# Editing an antibody against the exodeoxyribonuclease 7 small subunit

The starting design was an antibody Fv whose loops lay across the helices of the bacterial exodeoxyribonuclease 7 small subunit.

Target: MKFEDGLKKLENIVKTLDDGKIPLDEALNLFKEGLALTKELSKRLDEIEKKVEILIKKEDDVIEKKPFLQEE

Starting design: VH: EVKLVESGGGLVQPGGSRKLSCAASGFTFSDYDMAWVRQAPGKGPEWVAFILGTGILTYYADTVTGRFTISRENAKNTLYLEMSSLRSEDTAMYYCARVLDAPSLSTEFDYWGQGTSVTVSS VL: DVVMTQTPLSLPVSLGDQASISCRSSQSLVLSDGDTSLHWYLQKPGQSPKLLIYKASNRFSGVPDRFSGSGSGTDFTLKISRVEAEDLGVYFCSQGFLYKATFGGGTKLEIK

The predicted pose of the binder on its target:
């Protein structure tokens, strides 16, 4: 599953839990599934961050430096 | 090519036990949730059991809870259904089914095996 | 519990005819994400079911464009624009949410 599809699935899990229309035992299992998905997506983000840090170091070696996560 | 092949069916007496197997190929087995769906003669399909791709959660229809156990061996690309305390109502064709992988919480089965027949008769 | 009701039970047609099969659910099938959890399967004689349409209107891979699904909420229709011999069999609608699925009783498409 692509990262963006995983985020959409996590959003759908949260919306379903927030609606409060499913039985409690089903909600607990869905919450457990959501936690597992959250851990997997966080792991993929850490891997992406490591790749970006490597690219920034290579750019420093070429004398140009730009912050990666610079936002307005 | 996605392929699902069930085996292990046959004739069994009431109260007996049976273990079904489903060999999967043509896809990354551990990425997909899987299910068993049965179909009694002349009737529509009935969902029986469901297992997550990781195997951490399993779910059962009320008609089989406490009697059937779904499991999987991801290293062997194999899905299982252990059936015990079999009744005449369990007589059906048993299908291994793959759950469509999508971000929605909808459950649909994109590929089915050919089925294995279980007949519970004295 | 979701009840799925299909009509008609049997639909005799001539080859080349348009066919229309109805499915009604006892409750709305619209999920929190806005998708509709209704699916259509075809079971040809002696075969296992095959997915045709998922989420009300999406054709599964390899399904001819003469098949189309429509509907909303609780009322759904499968249409076949020009019936071919390979289309004969029993059609099932299904709803599915999380880990459960419920199927309709089926509609047999057969030659007059």
């Amino acid at each position: 599953m692509k990262f963006e599809d995983g985020l959409k699935k996590l959003e759908n899990i949260v919306k379903t839990l927030d609606d409060g229309k499913i039985p409690l035992d089903e909600a607990l299992n869905l919450f457990k599934e959501g936690l597992a998905l959250t851990k997997e997506l966080s792991k993929r983000l850490d891997e992406i961050e490591k790749k970006v840090e490597i690219l920034i170091k290579k750019e420093d070696d070429v004398i140009e430096k730009k912050p990666f996560l610079q936002e307005e | 090519e996605v392929k699902l092949v069930e085996s292990g069916g046959g004739l069994v007496q009431p109260g007996g036990s049976r273990k079904l197997s489903c060999a999967a190929s043509g896809f990354t087995f551990s990425d997909y949730d899987m299910a068993w769906v049965r179909q009694a003669p002349g009737k529509g399909p009935e969902w029986v059991a469901f297992i997550l791709g990781t195997g951490i959660l399993t779910y059962y229809a009320d008609t089989v809870t406490g009697r059937f156990t779904i499991s999987r061996e991801n290293a062997k690309n194999t899905l299982y259904l252990e059936m015990s305390s079999l009744r005449s109502e369990d007589t059906a064709m048993y299908y291994c089914a793959r759950v469509l992988d999508a971000p929605s919480l909808s459950t649909e089965f994109d590929y089915w095996g050919q089925g294995t027949s279980v007949t519970v008769s004295s | 519990d979701v009840v799925m009701t299909q009509t008609p039970l049997s639909l005799p047609v001539s080859l080349g005819d348009q066919a229309s099969i109805s499915c009604r659910s006892s409750q709305s099938l619209v999920l929190s994400d806005g998708d509709t959890s209704l699916h259509w399967y075809l079971q040809k004689p002696g075969q296992s079911p095959k997915l045709l349409i998922y989420k009300a209107s999406n054709r599964f891979s390899g399904v001819p464009d003469r098949f189309s699904g429509s509907g909303s909420g609780t009322d759904f229709t499968l249409k076949i624009s020009r019936v071919e011999a390979e289309d004969l069999g029993v059609y099932f609608c299904s709803q599915g949410f999380l880990y459960k699925a419920t199927f309709g009783g089926g509609t047999k498409l057969e030659i007059k």

Every structure and every verdict on binding came from computation, not measurement. Antibody residues are marked HC (heavy chain) or LC (light chain) and numbered sequentially along each chain; unmarked residues belong to the target.

Along one helical stretch, HC Pro103 rested on Asp5, Lys8 and Lys9, and HC Leu105 on Asn12, Ile13 and Thr16. LC Asp33 and LC Ser32 hydrogen-bonded to Asn12 and Asp19 respectively, while LC Phe97 covered Thr16 and Ile22. Along the next stretch, HC Leu52, HC Leu57 and HC Tyr59 shared a patch formed by Asn29, Lys32 and Glu33. LC Leu98 met Leu30, and LC Lys100 paired with Glu26. This was the first baseline.

## Design 1

HC p.Leu52Tyr with LC p.Ser32Asp was predicted to weaken binding. No reliable pose emerged, so the cause is uncertain. Tyrosine may have been too bulky against Glu33, or the aspartate may have repelled Asp19, the serine's former partner.

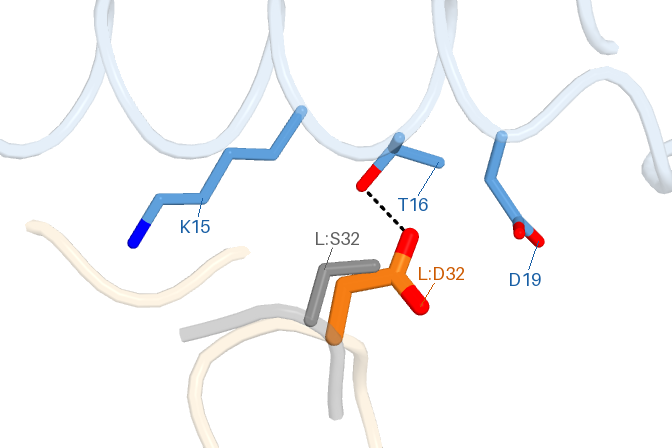
LC p.Ser32Asp near Lys15, Thr16 and Asp19, with the old side chain gray, the new one orange and target residues blue. Here and below, any dashes link polar atoms that lie close in one sampled model; only those that persist from model to model count as bonds in the text.

## Design 2

With HC p.Thr107Arg and LC p.Asp33Tyr, predicted affinity rose, and both edits entered the baseline. The CDR-H3 threonine had lacked a steady contact, whereas arginine formed a salt bridge with Glu33, albeit close to the positive Lys9. The tyrosine stayed against Asn12 without the aspartate's hydrogen bond. The new bridge is a plausible cause, but the edits were not separated.

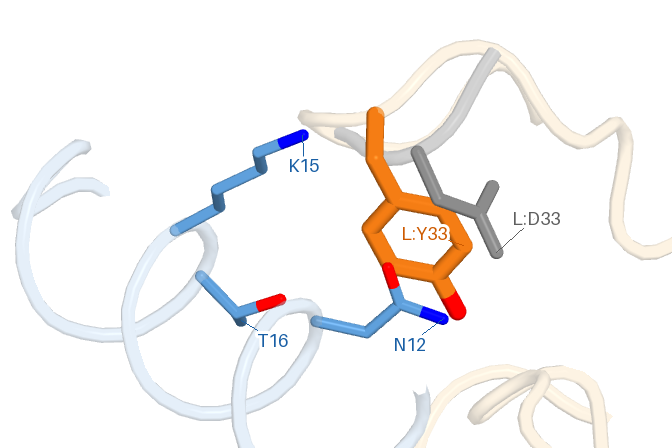
LC p.Asp33Tyr beside Asn12, Lys15 and Thr16.

## Design 3

HC p.Phe50Arg alone improved the modelled interface and was kept. In place of a CDR-H2 phenylalanine with no stable contact, arginine gave Glu33 a second salt bridge. HC Tyr59 also settled against Glu33, and HC Arg107 was no longer close to Lys9. These gains apparently outweighed losing the LC Tyr99 hydrogen bond to Glu33 and the LC Leu98 contact with Leu30.

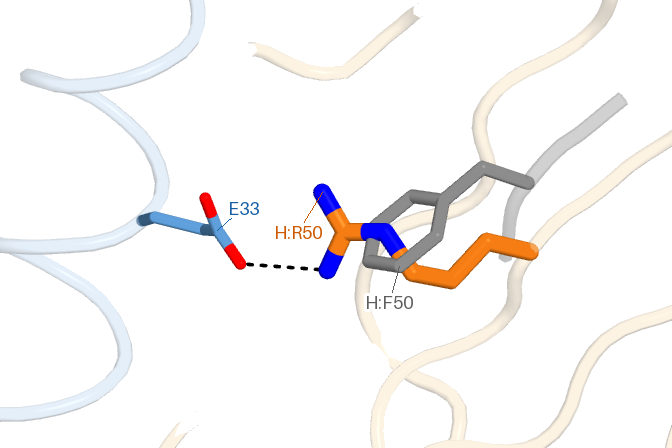
HC p.Phe50Arg facing Glu33.

## Design 4

Predicted affinity held steady after HC p.Leu57Ile, and the baseline stood. Both isomers lay against Lys32 and Glu33, suggesting that either shape suited this spot. HC Tyr59 gained a hydrogen bond to the Asn29 backbone without evident benefit.

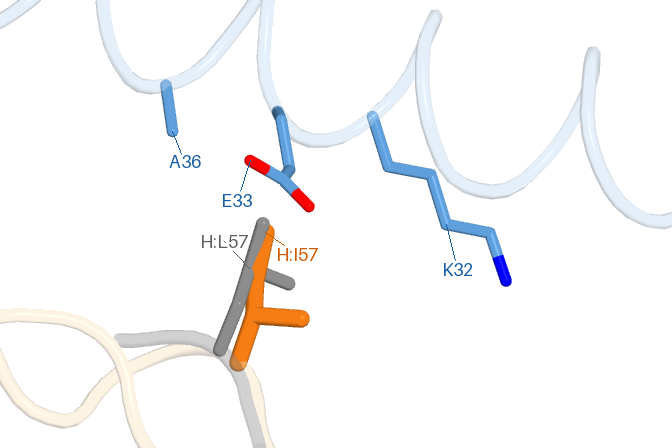
HC p.Leu57Ile beside Lys32, Glu33 and Ala36.

## Design 5

The modelled interaction got weaker with HC p.Arg50Tyr, HC p.Pro103Val and LC p.Ser32Lys. Valine preserved the proline's contacts and added Lys9, while lysine replaced a hydrogen bond to Asp19 with a salt bridge. Tyrosine, however, gave up the bridge to Glu33, and the one between HC Asp101 and Lys9 also disappeared. Those losses probably dominated.

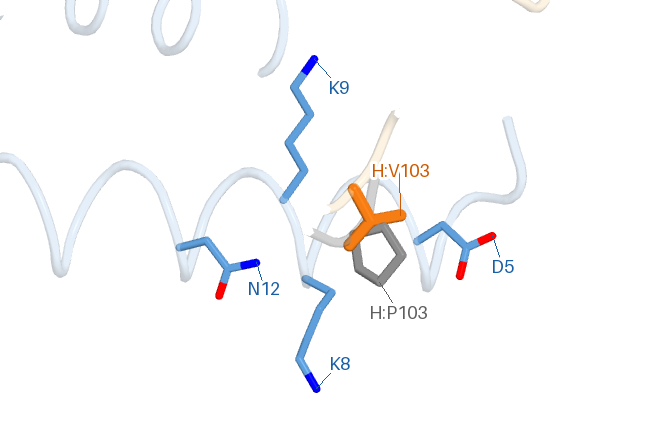
HC p.Pro103Val among Asp5, Lys8, Lys9 and Asn12.

## Design 6

Together, HC p.Asp101Ile, HC p.Pro103Val and LC p.Tyr99Asp were predicted to diminish binding. Valine again reproduced the proline's contacts. Isoleucine touched Met1 but could not pair with Lys9, and LC Asp99 traded packing against Glu26 and Asn29 for a negative charge near Glu33. Either change in charge could have hurt.

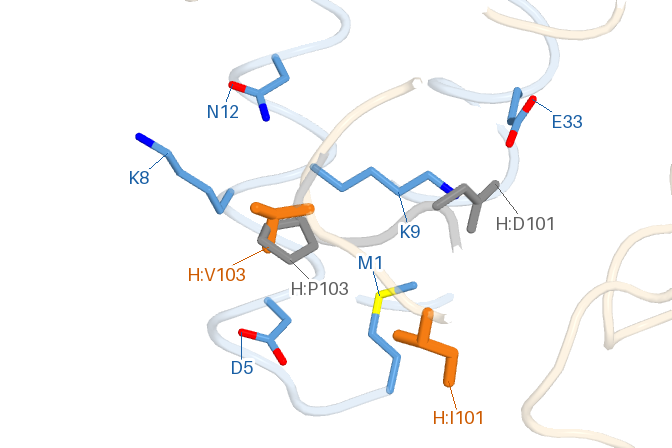
HC p.Pro103Val and HC p.Asp101Ile with Met1, Asp5, Lys8, Lys9, Asn12 and Glu33.

## Design 7

Predicted affinity fell sharply with HC p.Thr54Asn, HC p.Arg107Tyr and LC p.Phe97Tyr. HC Tyr107 offered Glu33 a hydrogen bond instead of a salt bridge, and HC Asp101 lost Lys9. LC Tyr97 only grazed Ile22, where phenylalanine had covered both it and Thr16. HC Asn54, like the threonine, hardly reached Glu40, making the other two edits likelier causes.

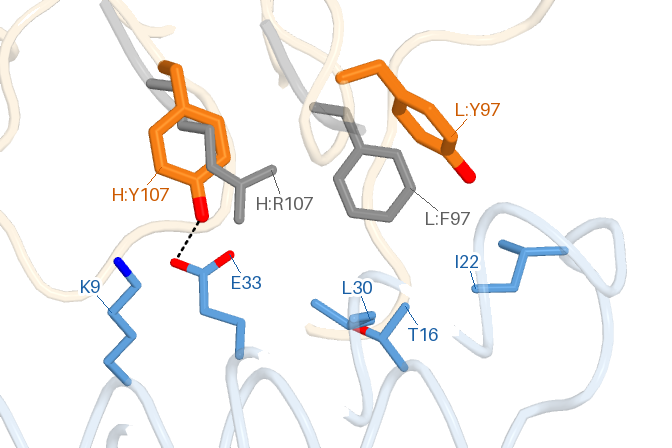
HC p.Arg107Tyr and LC p.Phe97Tyr with Lys9, Thr16, Ile22, Leu30 and Glu33.

## Design 8

On combining HC p.Arg107Thr with LC p.Tyr99Asp, the modelled interface deteriorated badly. Restoring threonine removed a bridge to Glu33, and HC Asp101 again parted from Lys9. LC Asp99 merely brushed Asn29. Removing a positive charge while adding a negative one presumably suited this acidic patch poorly.

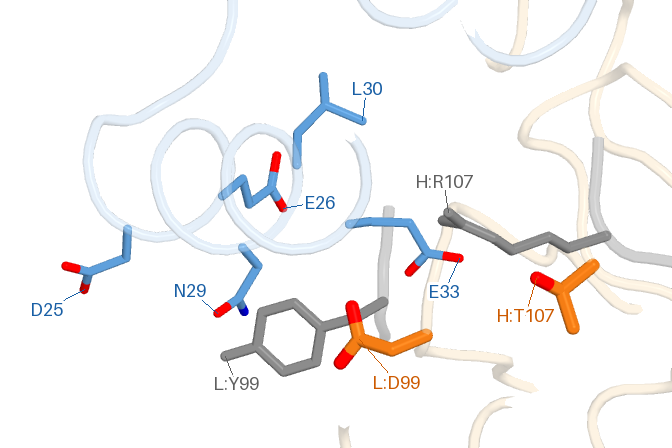
LC p.Tyr99Asp and HC p.Arg107Thr near Glu26, Asn29, Leu30 and Glu33.

## Design 9

HC p.Asp101Glu plus HC p.Ser104Asn was predicted to weaken binding greatly. Glutamate kept the charge but lay against Met1 instead of pairing with Lys9, which now had HC Arg107 close by. Asparagine, like serine, scarcely met Asn12. The acid's length may therefore matter, though it was not varied alone.

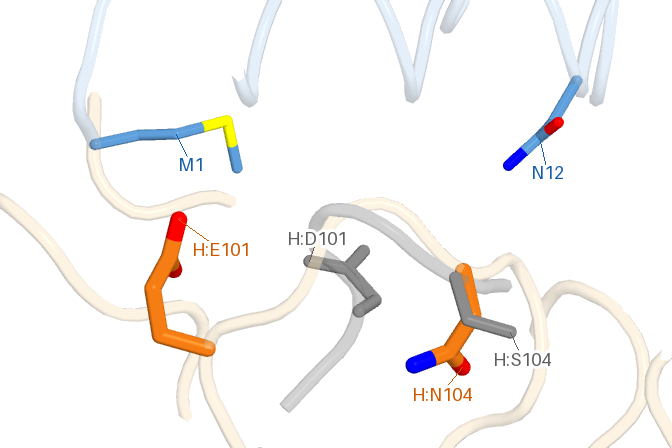
HC p.Asp101Glu and HC p.Ser104Asn near Met1 and Asn12, with the old binder laid onto the new pose.

## Design 10

HC p.Leu105Ile, LC p.Ser32Gly and LC p.Tyr33Asn left predicted affinity essentially unchanged and were not adopted. Isoleucine retained Lys9, Ile13 and Leu30 and added Thr16. Glycine lost Asp19 but bonded to Thr16 through its backbone, and asparagine hydrogen-bonded to Asn12. With some packing lost at HC Pro103 and LC Phe97, gains and losses may have cancelled.

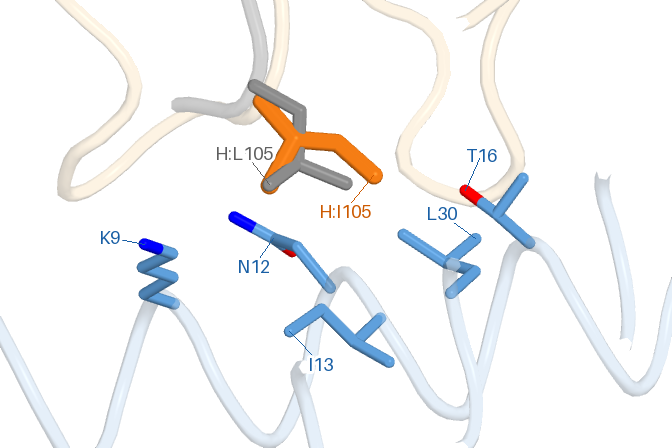
HC p.Leu105Ile among Lys9, Ile13, Thr16 and Leu30.

## Design 11

With HC p.Asp31Ser and HC p.Arg107Tyr, predicted affinity fell. Serine lost the aspartate's hydrogen bond to the Met1 backbone and most of its contact there. Tyrosine hydrogen-bonded to both Lys9 and Glu33, but these neutral bonds may not have made up for arginine's salt bridge.

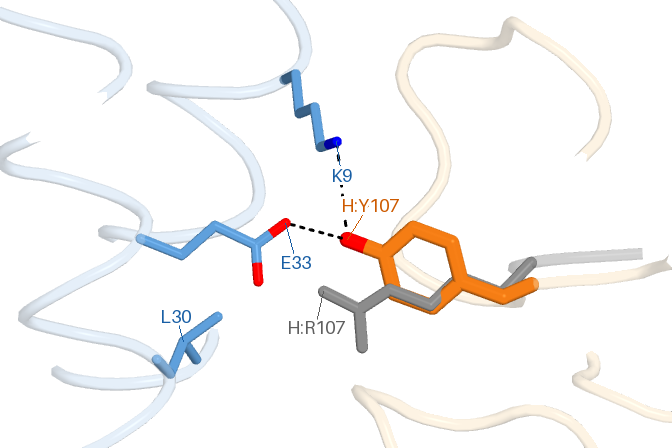
HC p.Arg107Tyr with Lys9, Leu30 and Glu33.

## Design 12

The modelled interaction was about as strong after HC p.Asp31Trp and HC p.Thr54Asn, so the baseline remained. Tryptophan still lay against Met1, with a hydrogen bond between their backbones, and asparagine stayed at the fringe of Glu40. An acid thus seemed unnecessary at HC position 31.

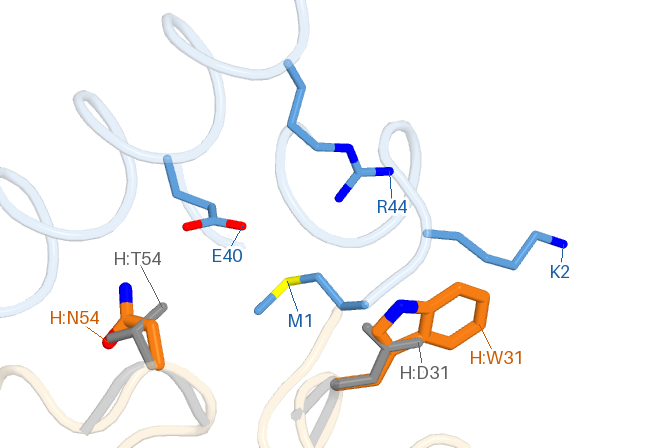
HC p.Asp31Trp and HC p.Thr54Asn with Met1, Lys2, Glu40 and Arg44.

## Design 13

Pairing HC p.Ser104Tyr with LC p.Tyr33Glu was predicted to diminish binding. HC Tyr104 made little contact despite its size. The glutamate exchanged packing against Asn12 for salt bridges to Lys8 and Lys15, while neighbouring LC Ser32 lost Asp19. Bridges to flexible lysines may have repaid too little of that cost.

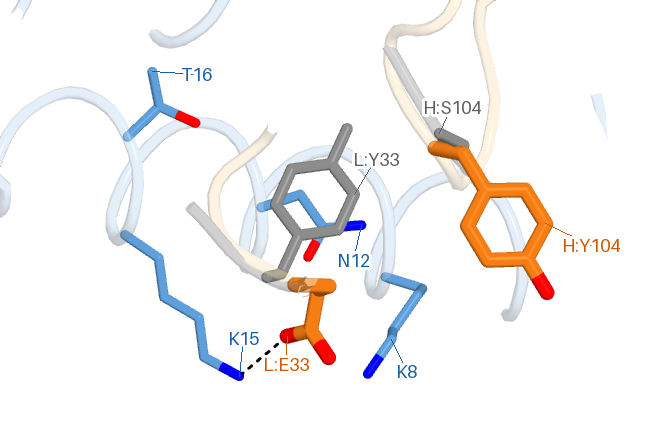
LC p.Tyr33Glu and HC p.Ser104Tyr near Lys8, Asn12, Lys15 and Thr16.

## Design 14

The modelled interaction got much weaker with HC p.Arg50Ile, HC p.Leu105Ile and LC p.Tyr99Leu. HC Ile105 made the same contacts as in design 10, where it had seemed tolerated. Suspicion therefore fell on HC Ile50, which abandoned the Glu33 bridge, and LC Leu99, which kept Asn29 but lost Glu26.

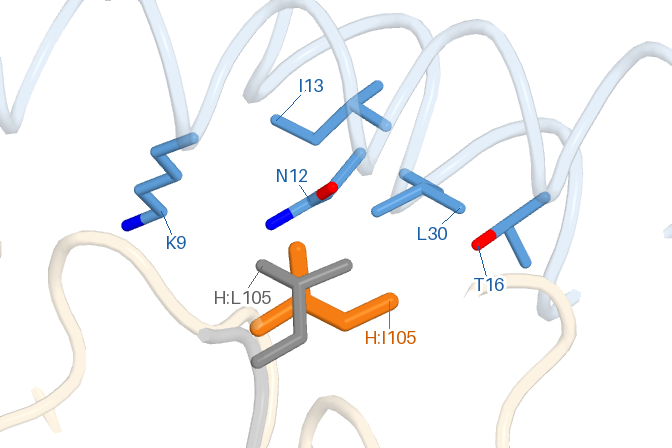
HC p.Leu105Ile beside Lys9, Asn12, Ile13, Thr16 and Leu30.

## Design 15

HC p.Leu57Ile, LC p.Phe60Ala and LC p.Tyr99Thr were predicted to boost binding, and all three joined the baseline. Where tyrosine had leaned on Glu26 and Asn29, threonine hydrogen-bonded to both, and its backbone added another bond to Glu26. The isoleucine repeated the contacts of design 4, where it had been neutral, and LC position 60 had no steady contact before or after. Threonine was thus the likeliest contributor, though it was never tested alone.

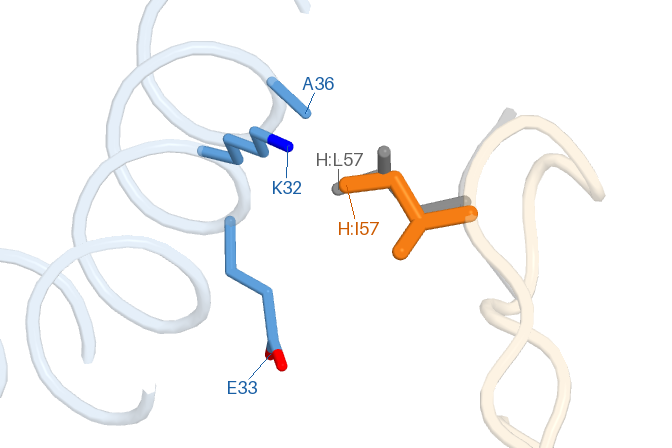
HC p.Leu57Ile against Lys32, Glu33 and Ala36.

## Design 16

Predicted affinity fell steeply with HC p.Leu52Asp and HC p.Ala102Gly. Aspartate lost the leucine's contact with Glu33, plausibly through repulsion. Glycine lacked the methyl group that had rested on Met1 and Lys9, and may have loosened CDR-H3, since the adjacent HC Asp101 also lost its bridge to Lys9.

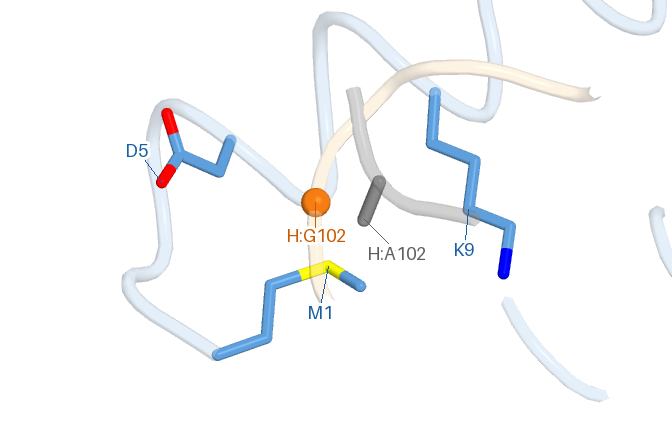
HC p.Ala102Gly near Met1, Asp5 and Lys9.

## The final design and what the target wants

Design 15 was the best overall, with predicted binding far stronger than at the start. It carried HC p.Phe50Arg, HC p.Leu57Ile, HC p.Thr107Arg, LC p.Asp33Tyr, LC p.Phe60Ala and LC p.Tyr99Thr, and its interface was modelled with confidence.

Final design: VH: EVKLVESGGGLVQPGGSRKLSCAASGFTFSDYDMAWVRQAPGKGPEWVARILGTGIITYYADTVTGRFTISRENAKNTLYLEMSSLRSEDTAMYYCARVLDAPSLSREFDYWGQGTSVTVSS VL: DVVMTQTPLSLPVSLGDQASISCRSSQSLVLSYGDTSLHWYLQKPGQSPKLLIYKASNRASGVPDRFSGSGSGTDFTLKISRVEAEDLGVYFCSQGFLTKATFGGGTKLEIK

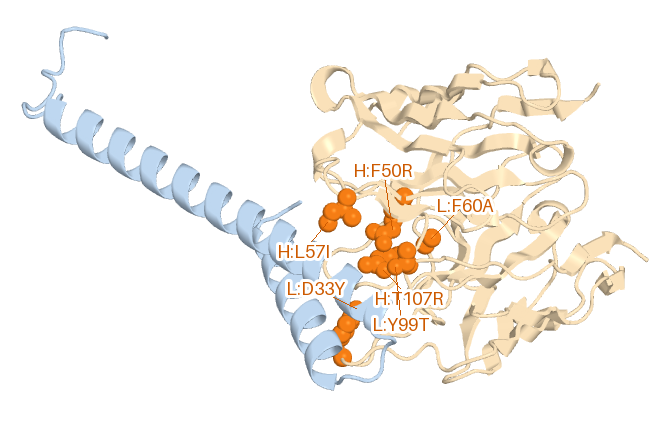
The final complex, with the target pale blue, the binder pale orange and side chains that differ from the start as orange spheres.

Above all, the predictions favored positive charge around Glu33, supplied by arginines at HC positions 50 and 107. Only the first was tested alone, but every design that removed either fared worse. They also favored a short acid at HC 101 to pair with Lys9, and a small, neutral hydrogen-bonding residue at LC 99 for Glu26 and Asn29.

Around these polar contacts, the best models kept aliphatic side chains at HC 52 and 57 near Glu33, alanine at HC 102 against Met1 and Lys9, leucine at HC 105 over Ile13 and Leu30, and phenylalanine at LC 97 on Ile22. Although the evidence came from combined edits, the predictions argued against acids at HC 52, LC 32 or LC 99, all near target carboxylates, and against adding salt bridges from CDR-L1 at the expense of established contacts.